Scientist: The target is a UspA domain-containing protein from Natrialbaceae, with this sequence: MVIIAAVDQTEPNDDVVREGRRLADAFGAPLHVVHALDRSTFIELERGQVEDEGETVPLEEVRGMGQTIASEALERIGVEGTPVGLVGEPAEEIIDYADRNDASHIVLGGRSRSPVGKALFGSVTQSVLLNTSRPVVSVHNEEA

The starting minibinder is: SEIEREFAELKEEIARLIEDEELRREMTRLLRAYRRFSRDPRRVLRFGRRLLRYFVRRARRRARQ

Computed backbone of the complex, before any changes:
Amino acid sequence: MVIIAAVDQTEPNDDVVREGRRLADAFGAPLHVVHALDRSTFIELERGQVEDEGETVPLEEVRGMGQTIASEALERIGVEGTPVGLVGEPAEEIIDYADRNDASHIVLGGRSRSPVGKALFGSVTQSVLLNTSRPVVSVHNEEA
Amino acid sequence: SEIEREFAELKEEIARLIEDEELRREMTRLLRAYRRFSRDPRRVLRFGRRLLRYFVRRARRRARQ
Repeated sequence: MVIIAAVDQTEPNDDVVREGRRLADAFGAPLHVVHALDRSTFIELERGQVEDEGETVPLEEVRGMGQTIASEALERIGVEGTPVGLVGEPAEEIIDYADRNDASHIVLGGRSRSPVGKALFGSVTQSVLLNTSRPVVSVHNEEA
Repeated sequence: SEIEREFAELKEEIARLIEDEELRREMTRLLRAYRRFSRDPRRVLRFGRRLLRYFVRRARRRARQ
């Protein structure tokens, strides 16, 4: 059983990681901070290689890039947790990871509110919310 | 060093060519993460320039929407 905090590449992720740590402490469970990189981005990079050889980025390096992004989110807050990199379709990878690890909760970021007070979600967060059967904690960051 | 200068120039090109702050941050994080795994700085620079071309195209698509 783990608590999963899914961070995206845009700042801020601080409140997502903090809430994940708080829940992990409350349940006596480990915190896994995950970042999923979209495989389609790297496919698009390969299509732009007309002038170069067919140099590619191996999937293990892409997964490692995701792990690095997750690790930096933990370091910025100064909390303990396990950084995890995923690669594929991001929402599906996050949901699959949660299922494989029997996650009790998935913590996600909501975007800042619009001027009219509506909460805005990024596409990955919205897809996870709609497609997971696991409890989700949505954390809203205020605009800096 | 010359390699450090080339990376600094790439970062300045990112800031100049991609006005969308969210896209700039995404690209910068990807480049930094890739640099950690690659021990060949020339390969990292080539990756960074391909990434810049990709993100410039992506920024143009967003502007048309």

Colleague: All structures and outcomes here are computed predictions rather than measurements.

Scientist: For the first round, does R43A+R53L leave the target bound more firmly than the starting design, our reference, does?

Colleague: No, far less firmly, by prediction. In the reference, the binder's Arg43 and Arg53, both on helix 3, form salt bridges: Arg43 with the target's Glu55 and Glu61, and Arg53 with its Asp52. Alanine and leucine cannot pair with acids, and the variant has no reliable placement on the target. Lost charge pairing is a plausible cause, though the edits cannot be separated.

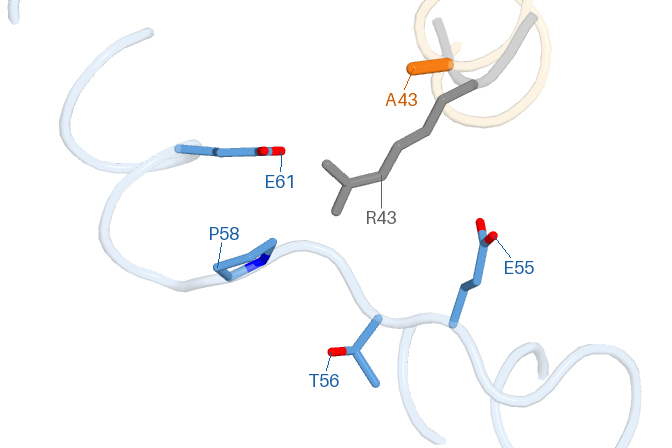
R43A beside the target's Glu55 and Glu61, with the old side chain gray, the new one orange and target residues blue. The close-ups each come from a single predicted structure, whose polar contacts are dashed; the text goes by what most predictions agree on, which may be fewer bonds.

Scientist: Would you estimate that E26Q improves, impairs or maintains binding?

Colleague: It is predicted to impair it. The binder's Glu26, on helix 2, rests against Gln9 in a target loop. Glutamine keeps the shape and drops the charge, yet the complex becomes uncertain. Glu26 has no salt bridge to lose, so the contacts don't explain this.

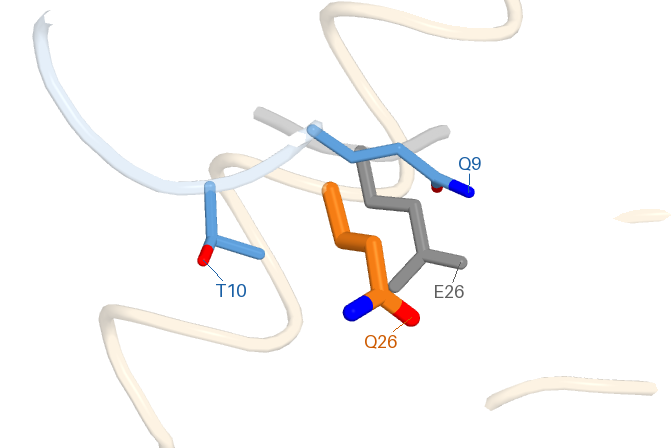
E26Q with the target's Gln9 and Thr10.

Scientist: Does the R43P variant bind more tightly than the reference?

Colleague: No, it is expected to bind less tightly, and its position on the target is unclear. Proline gives up the salt bridges to the target's Glu55 and Glu61. It also lacks a backbone NH and could disturb helix 3, so both charge and shape may contribute.

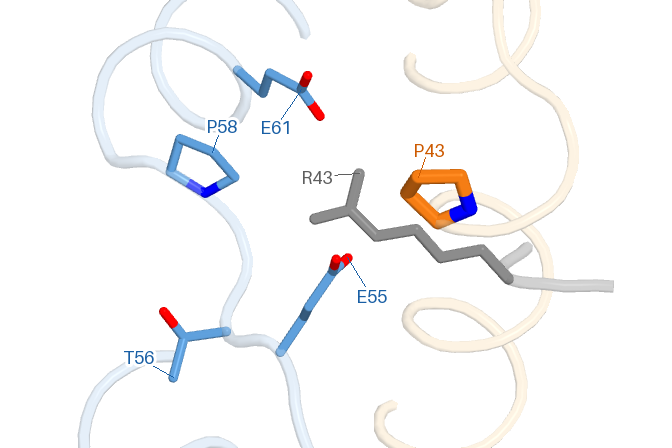
R43P near the target's Glu55 and Glu61.

Scientist: How does R36K affect affinity?

Colleague: It has no discernible effect on predicted affinity. Arg36, on the binder's helix 2, lies against the target's Thr68. Lysine keeps that contact and adds a salt bridge to the target's Glu72, while the bridge between binder Glu22 and target Arg111 disappears. Either long, positive side chain seems acceptable.

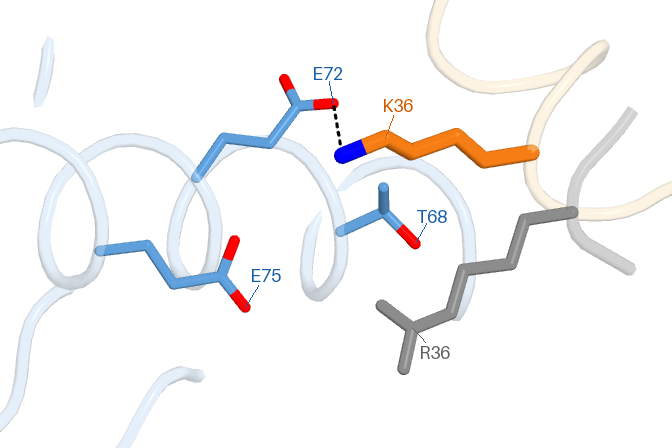
R36K with the target's Thr68 and Glu72.

Scientist: I'm curious whether Y34F+R35I gives a firmer hold.

Colleague: The modelled hold is about as firm as before. At binder position 34, phenylalanine covers the target's Val57 and Met65 just as tyrosine does, suggesting the hydroxyl is dispensable here. Neither side chain at position 35 steadily touches the target. Binder Arg29 loses contact with target Thr10, at no evident cost.

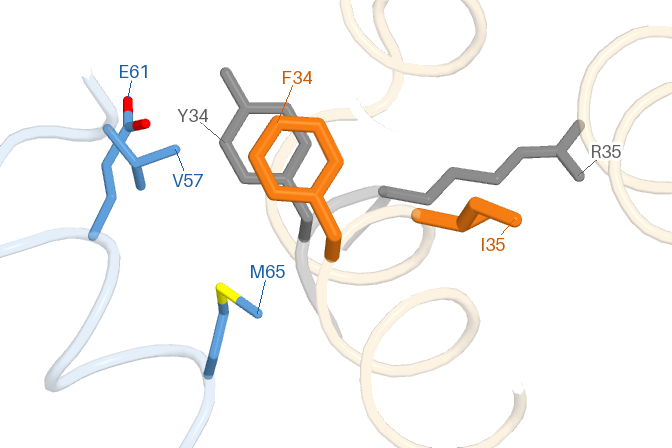
Y34F+R35I with the target's Val57 and Met65.

Scientist: What is your estimate for R43Y+R46K?

Colleague: It likely impairs binding, the prediction says. The binder's Arg43 and Arg46 both pair with Glu55 in a target loop. Lysine retains the charge at 46, but tyrosine removes it at 43, and no dependable arrangement emerges. This fits a need for Arg43, although lysine's shorter reach could matter too.

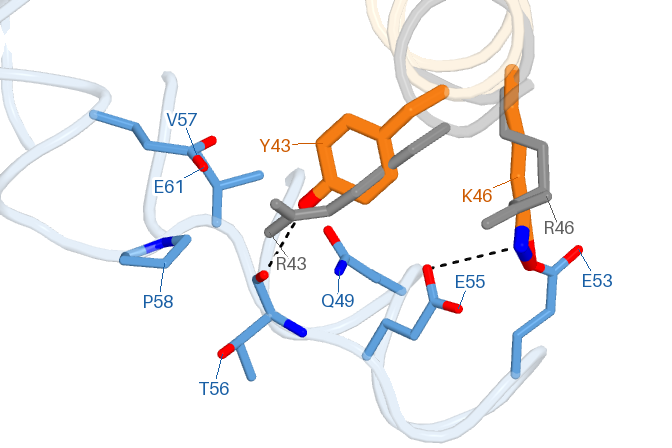
R43Y+R46K near the target's Glu55 and Glu61.

Scientist: Is binding any tighter with E22A?

Colleague: No, it is computed to be about as tight. Glu22, on the binder's helix 2, touches the target's Thr10 and forms a salt bridge with its Arg111. Alanine only grazes Thr10. That bridge apparently adds little, as is common when water competes for exposed charges.

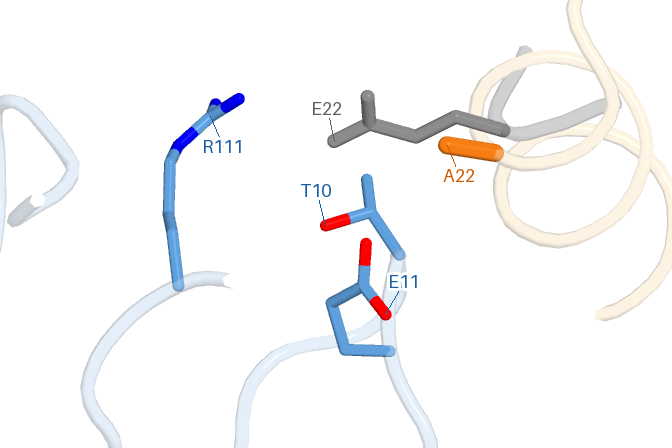
E22A with the target's Thr10 and Arg111.

Scientist: Evaluate the effect of L30V+R43F on affinity.

Colleague: Predicted affinity falls sharply, and the binder cannot be placed with confidence. Its Leu30, on helix 2, nestles against the target's Gln9, Leu37 and Met65. Valine is shorter and less suited to a helix, while phenylalanine at 43 cannot form salt bridges. Either change could be responsible.

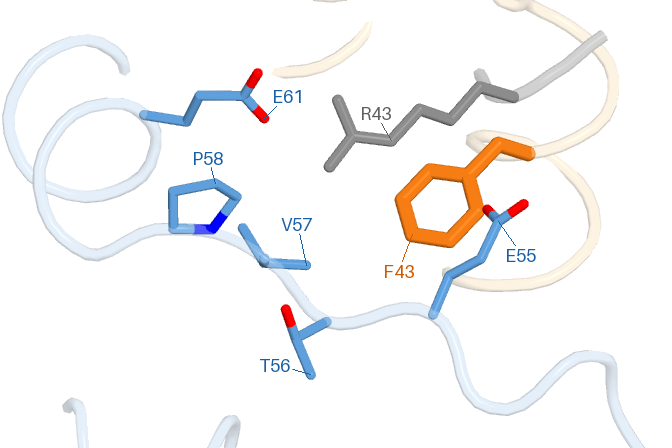
R43F near the target's Glu55 and Glu61.

Scientist: Would F47M+R50I hold the target more firmly than the reference does?

Colleague: No, less firmly in the prediction, with no settled binding geometry. On helix 3, the binder's Phe47 sits against a hydrophobic patch made of the target's Phe42, Leu45, Val57 and Met65. Binder Arg50 touches target Gln49 and bonds to both the backbone and the acid group of Glu55. Methionine lacks the rigid ring and isoleucine lacks the polar group, so either may cost something.

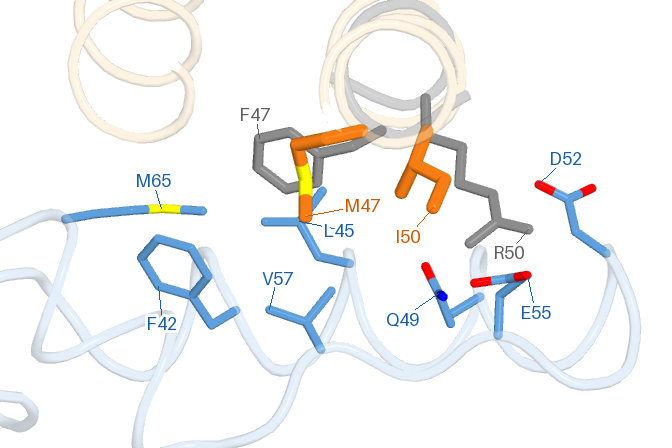
F47M+R50I with the target's Phe42, Leu45, Glu55, Val57 and Met65.

Scientist: Does R43Q+R61L improve, impair or maintain binding?

Colleague: It is expected to impair binding, and the docking is again uncertain. The binder's Arg61, late in helix 3, only brushes the target's Glu44. Glutamine at 43 can hydrogen-bond but has no positive charge for the target's acids. Every variant lacking Arg43 has fared worse, which makes that edit the likelier cause.

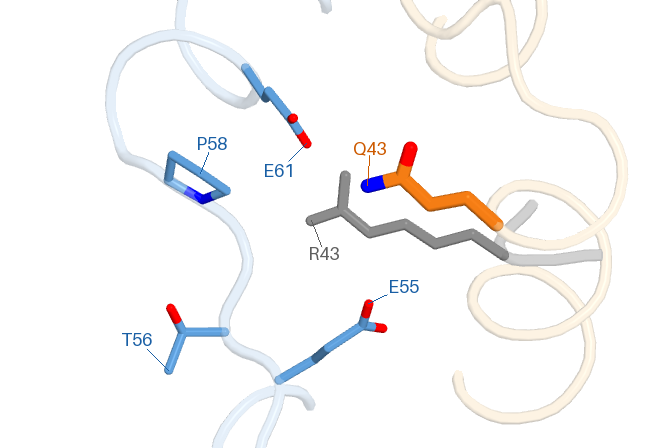
R43Q near the target's Glu55 and Glu61.

Scientist: Does the R29F variant bind more tightly?

Colleague: No, about equally tightly, as modelled. Arg29, on the binder's helix 2, lies along the target's Gln9, Thr10 and Glu11, hydrogen-bonding to the Gln9 backbone and pairing with Glu11. It also sits near the target's like-charged Arg76. Phenylalanine instead touches the target's Gln9, His35 and Ile69, while binder Leu30 loses target Leu37 and Met65, and binder Glu22 loses Thr10. Gains and losses may cancel.

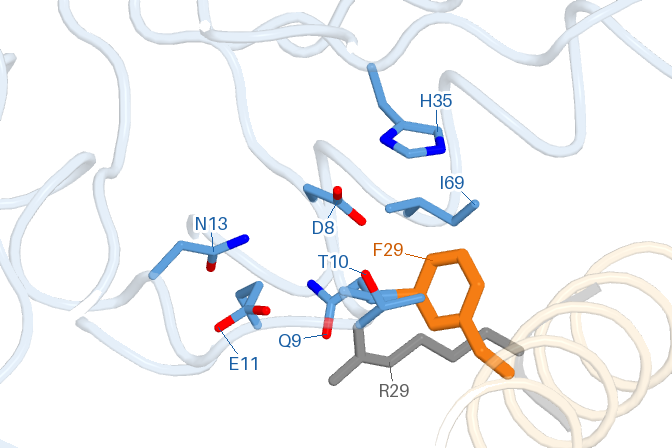
R29F with the target's Gln9, Glu11, His35 and Ile69.

Scientist: What does Y34L+R46P do to affinity?

Colleague: Computed affinity drops a long way, and no trustworthy complex forms. Leucine removes the binder ring that covers the target's Val57 and Met65. Proline removes a salt bridge to the target's Glu55 and probably distorts helix 3. The damage cannot be assigned to either alone.

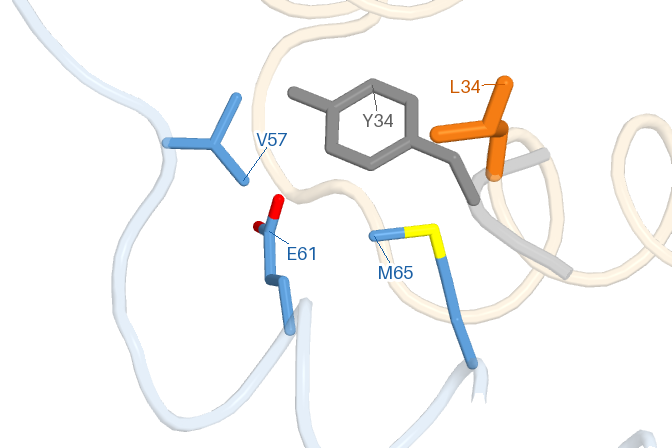
Y34L with the target's Val57 and Met65.

Scientist: I'd like to know whether R29Q leaves the target more firmly bound.

Colleague: Yes, more firmly by prediction, and it becomes the reference. The binder's Gln29 gives up the salt bridge to the target's Glu11, but hydrogen-bonds to its Gln9 and touches its Ile69. Binder Glu26 gains a backbone hydrogen bond with Gln9, and binder Arg50 settles against target Glu55. Escaping the target's Arg76 may help, but phenylalanine also removes that repulsion without a net gain. I infer that a neutral side chain able to hydrogen-bond suits this spot.

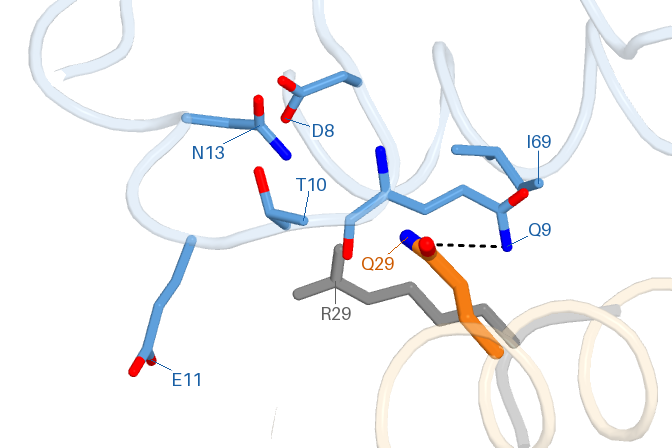
R29Q with the target's Gln9, Glu11 and Ile69.

Scientist: On that reference, does E26Q+F37V improve, impair or maintain binding?

Colleague: It is predicted to improve binding greatly, and this variant is the new reference. The binder's Gln26 keeps the same contacts with the target's Gln9. On helix 2, binder Phe37 lies over the target's Glu61 and Gly64, whereas valine meets Gly64 and Met65. Binder Tyr34 now reaches Glu61, and binder Arg43 hydrogen-bonds to the backbone of target Thr56.

Glycine leaves a flat spot on the target's helix, where a compact side chain may allow a closer fit. E26Q alone fared worse earlier, which points toward valine, but that was before R29Q, so neither edit can take sole credit.

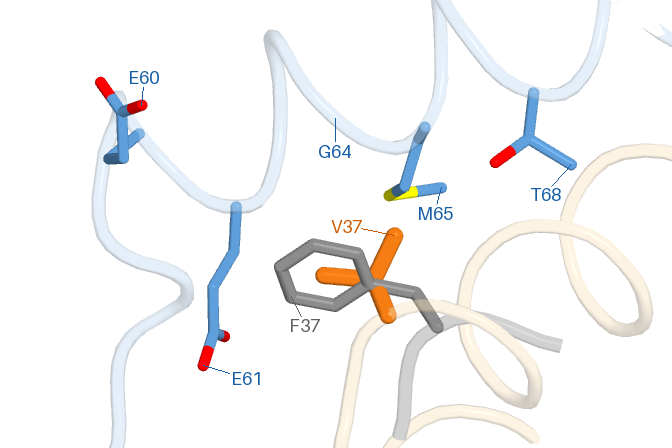
F37V with the target's Glu61, Gly64 and Met65.

Scientist: Does R36K tighten binding in this background?

Colleague: No, predicted binding stays about as tight, so Arg36 remains. The binder's lysine again keeps the target's Thr68 and adds a salt bridge to its Glu72. An extra charge pair evidently need not improve a design.

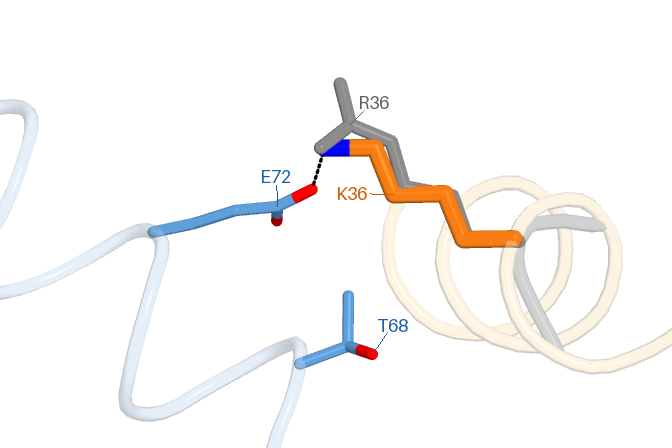
R36K beside the target's Thr68 and Glu72.

Scientist: How would you evaluate V37N for affinity?

Colleague: Modelled affinity decreases steeply. The binder's Asn37 hydrogen-bonds to the target's Thr68 and Gly64 backbone, but loses valine's contact with Met65. Binder Arg46 also stops lying against target Glu55. The new bonds probably fail to repay the cost of taking an amide out of water, and asparagine is a poor helix former.

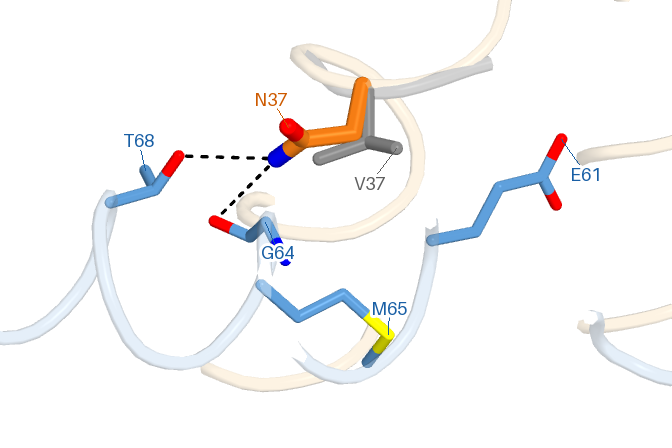
V37N with the target's Gly64, Met65 and Thr68.

Scientist: Is the target held more firmly with R58K?

Colleague: No, about as firmly, the prediction suggests. Binder position 58, on helix 3, makes no lasting target contact with either side chain, and the charge is preserved.

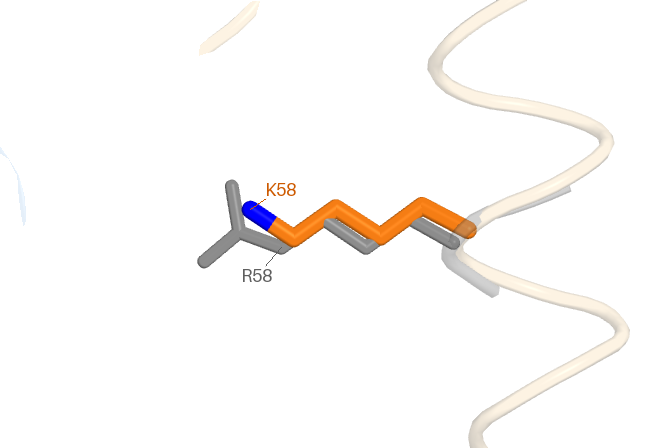
R58K, with no target residue close enough to draw.

Scientist: Give me your estimate for I18V+F47L.

Colleague: It is expected to impair binding severely. Binder position 18 lies in a loop and has no steady target contact either way. At 47, leucine keeps only the target's Val57, losing Phe42, Leu45 and Met65. Its neighbors adjust: binder Tyr54 leaves target Thr41, Leu30 trades target Gln9 for Leu37, and Arg50 bonds to the backbone of target Leu45. An underfilled hydrophobic patch is the likeliest explanation, though I18V could affect the binder's fold.

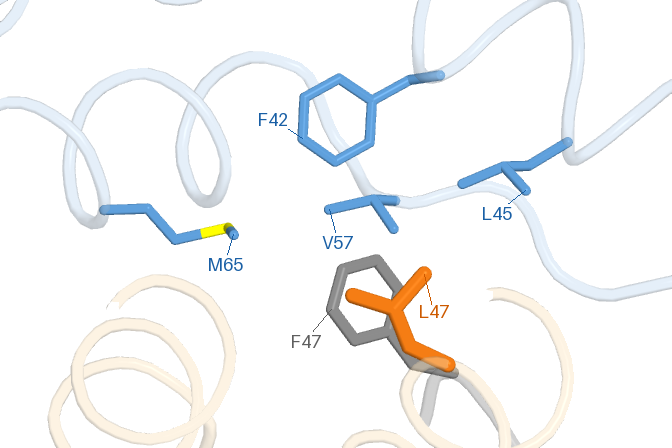
F47L with the target's Phe42, Leu45, Val57 and Met65.

Scientist: Does the E6R+F7Y variant bind more tightly than the reference?

Colleague: No, about as tightly in the computed complex. Both positions are on the binder's helix 1 and have no persistent target contact before or after, which probably explains why even a charge reversal is tolerated.

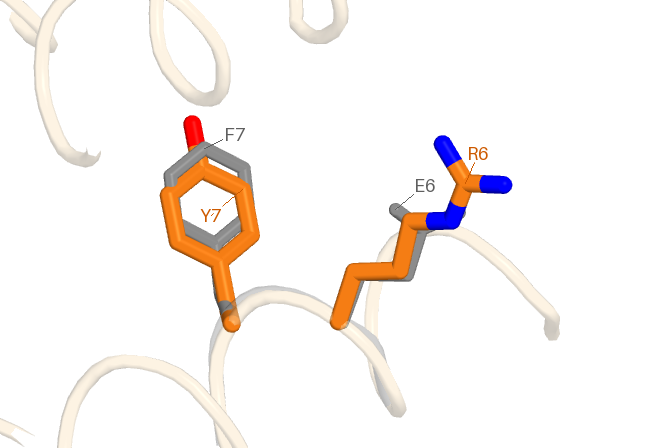
E6R+F7Y, with no target residue near enough to show.

Scientist: Which design is best overall?

Colleague: The one carrying E26Q+R29Q+F37V, which has a confidently modelled interface and is predicted to bind far better than the start: SEIEREFAELKEEIARLIEDEELRRQMTQLLRAYRRVSRDPRRVLRFGRRLLRYFVRRARRRARQ

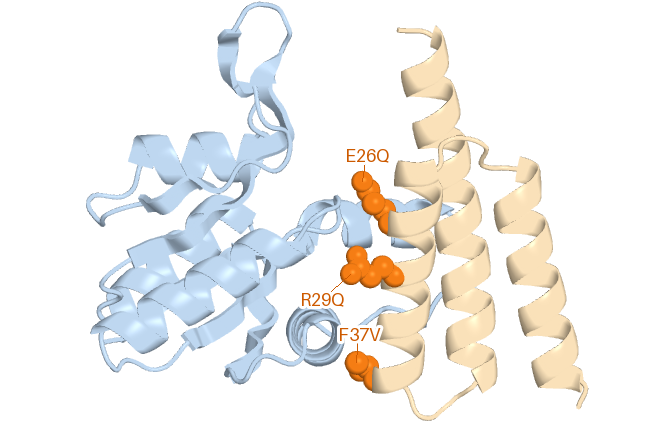
The final complex, with the target pale blue, the binder pale orange and side chains that differ from the start as orange spheres.

Scientist: So what does this target want from a binder?

Colleague: The predictions favor a hydrophobic center on helices 2 and 3. The binder's Phe47 covers the target's Phe42, Leu45, Val57 and Met65, with Leu30, Ala33 and an aromatic ring at 34 also gathered around Met65. Position 37 seems best small and nonpolar, facing the target's Gly64. Binder Leu51 and Tyr54 extend the contact along the target's Leu45, though neither was varied.

On one flank, they favor positive charge: binder Arg43 toward the target's Glu55 and Glu61, supported by Arg46 and Arg50 at Glu55. On the other, they favor glutamine at binder position 29, bonding to the target's Gln9. Gln26 has support only in combination with Gln29 and Val37.

They argue against replacing Arg43 with an uncharged residue, putting proline in helix 3 or placing asparagine at 37. Shrinking the side chains at 30, 34 or 47 also looks risky, though those edits always came with another. Salt bridges from binder positions 22, 29 and 36 appear optional, so fit at the center seems a better aim than extra polar contacts.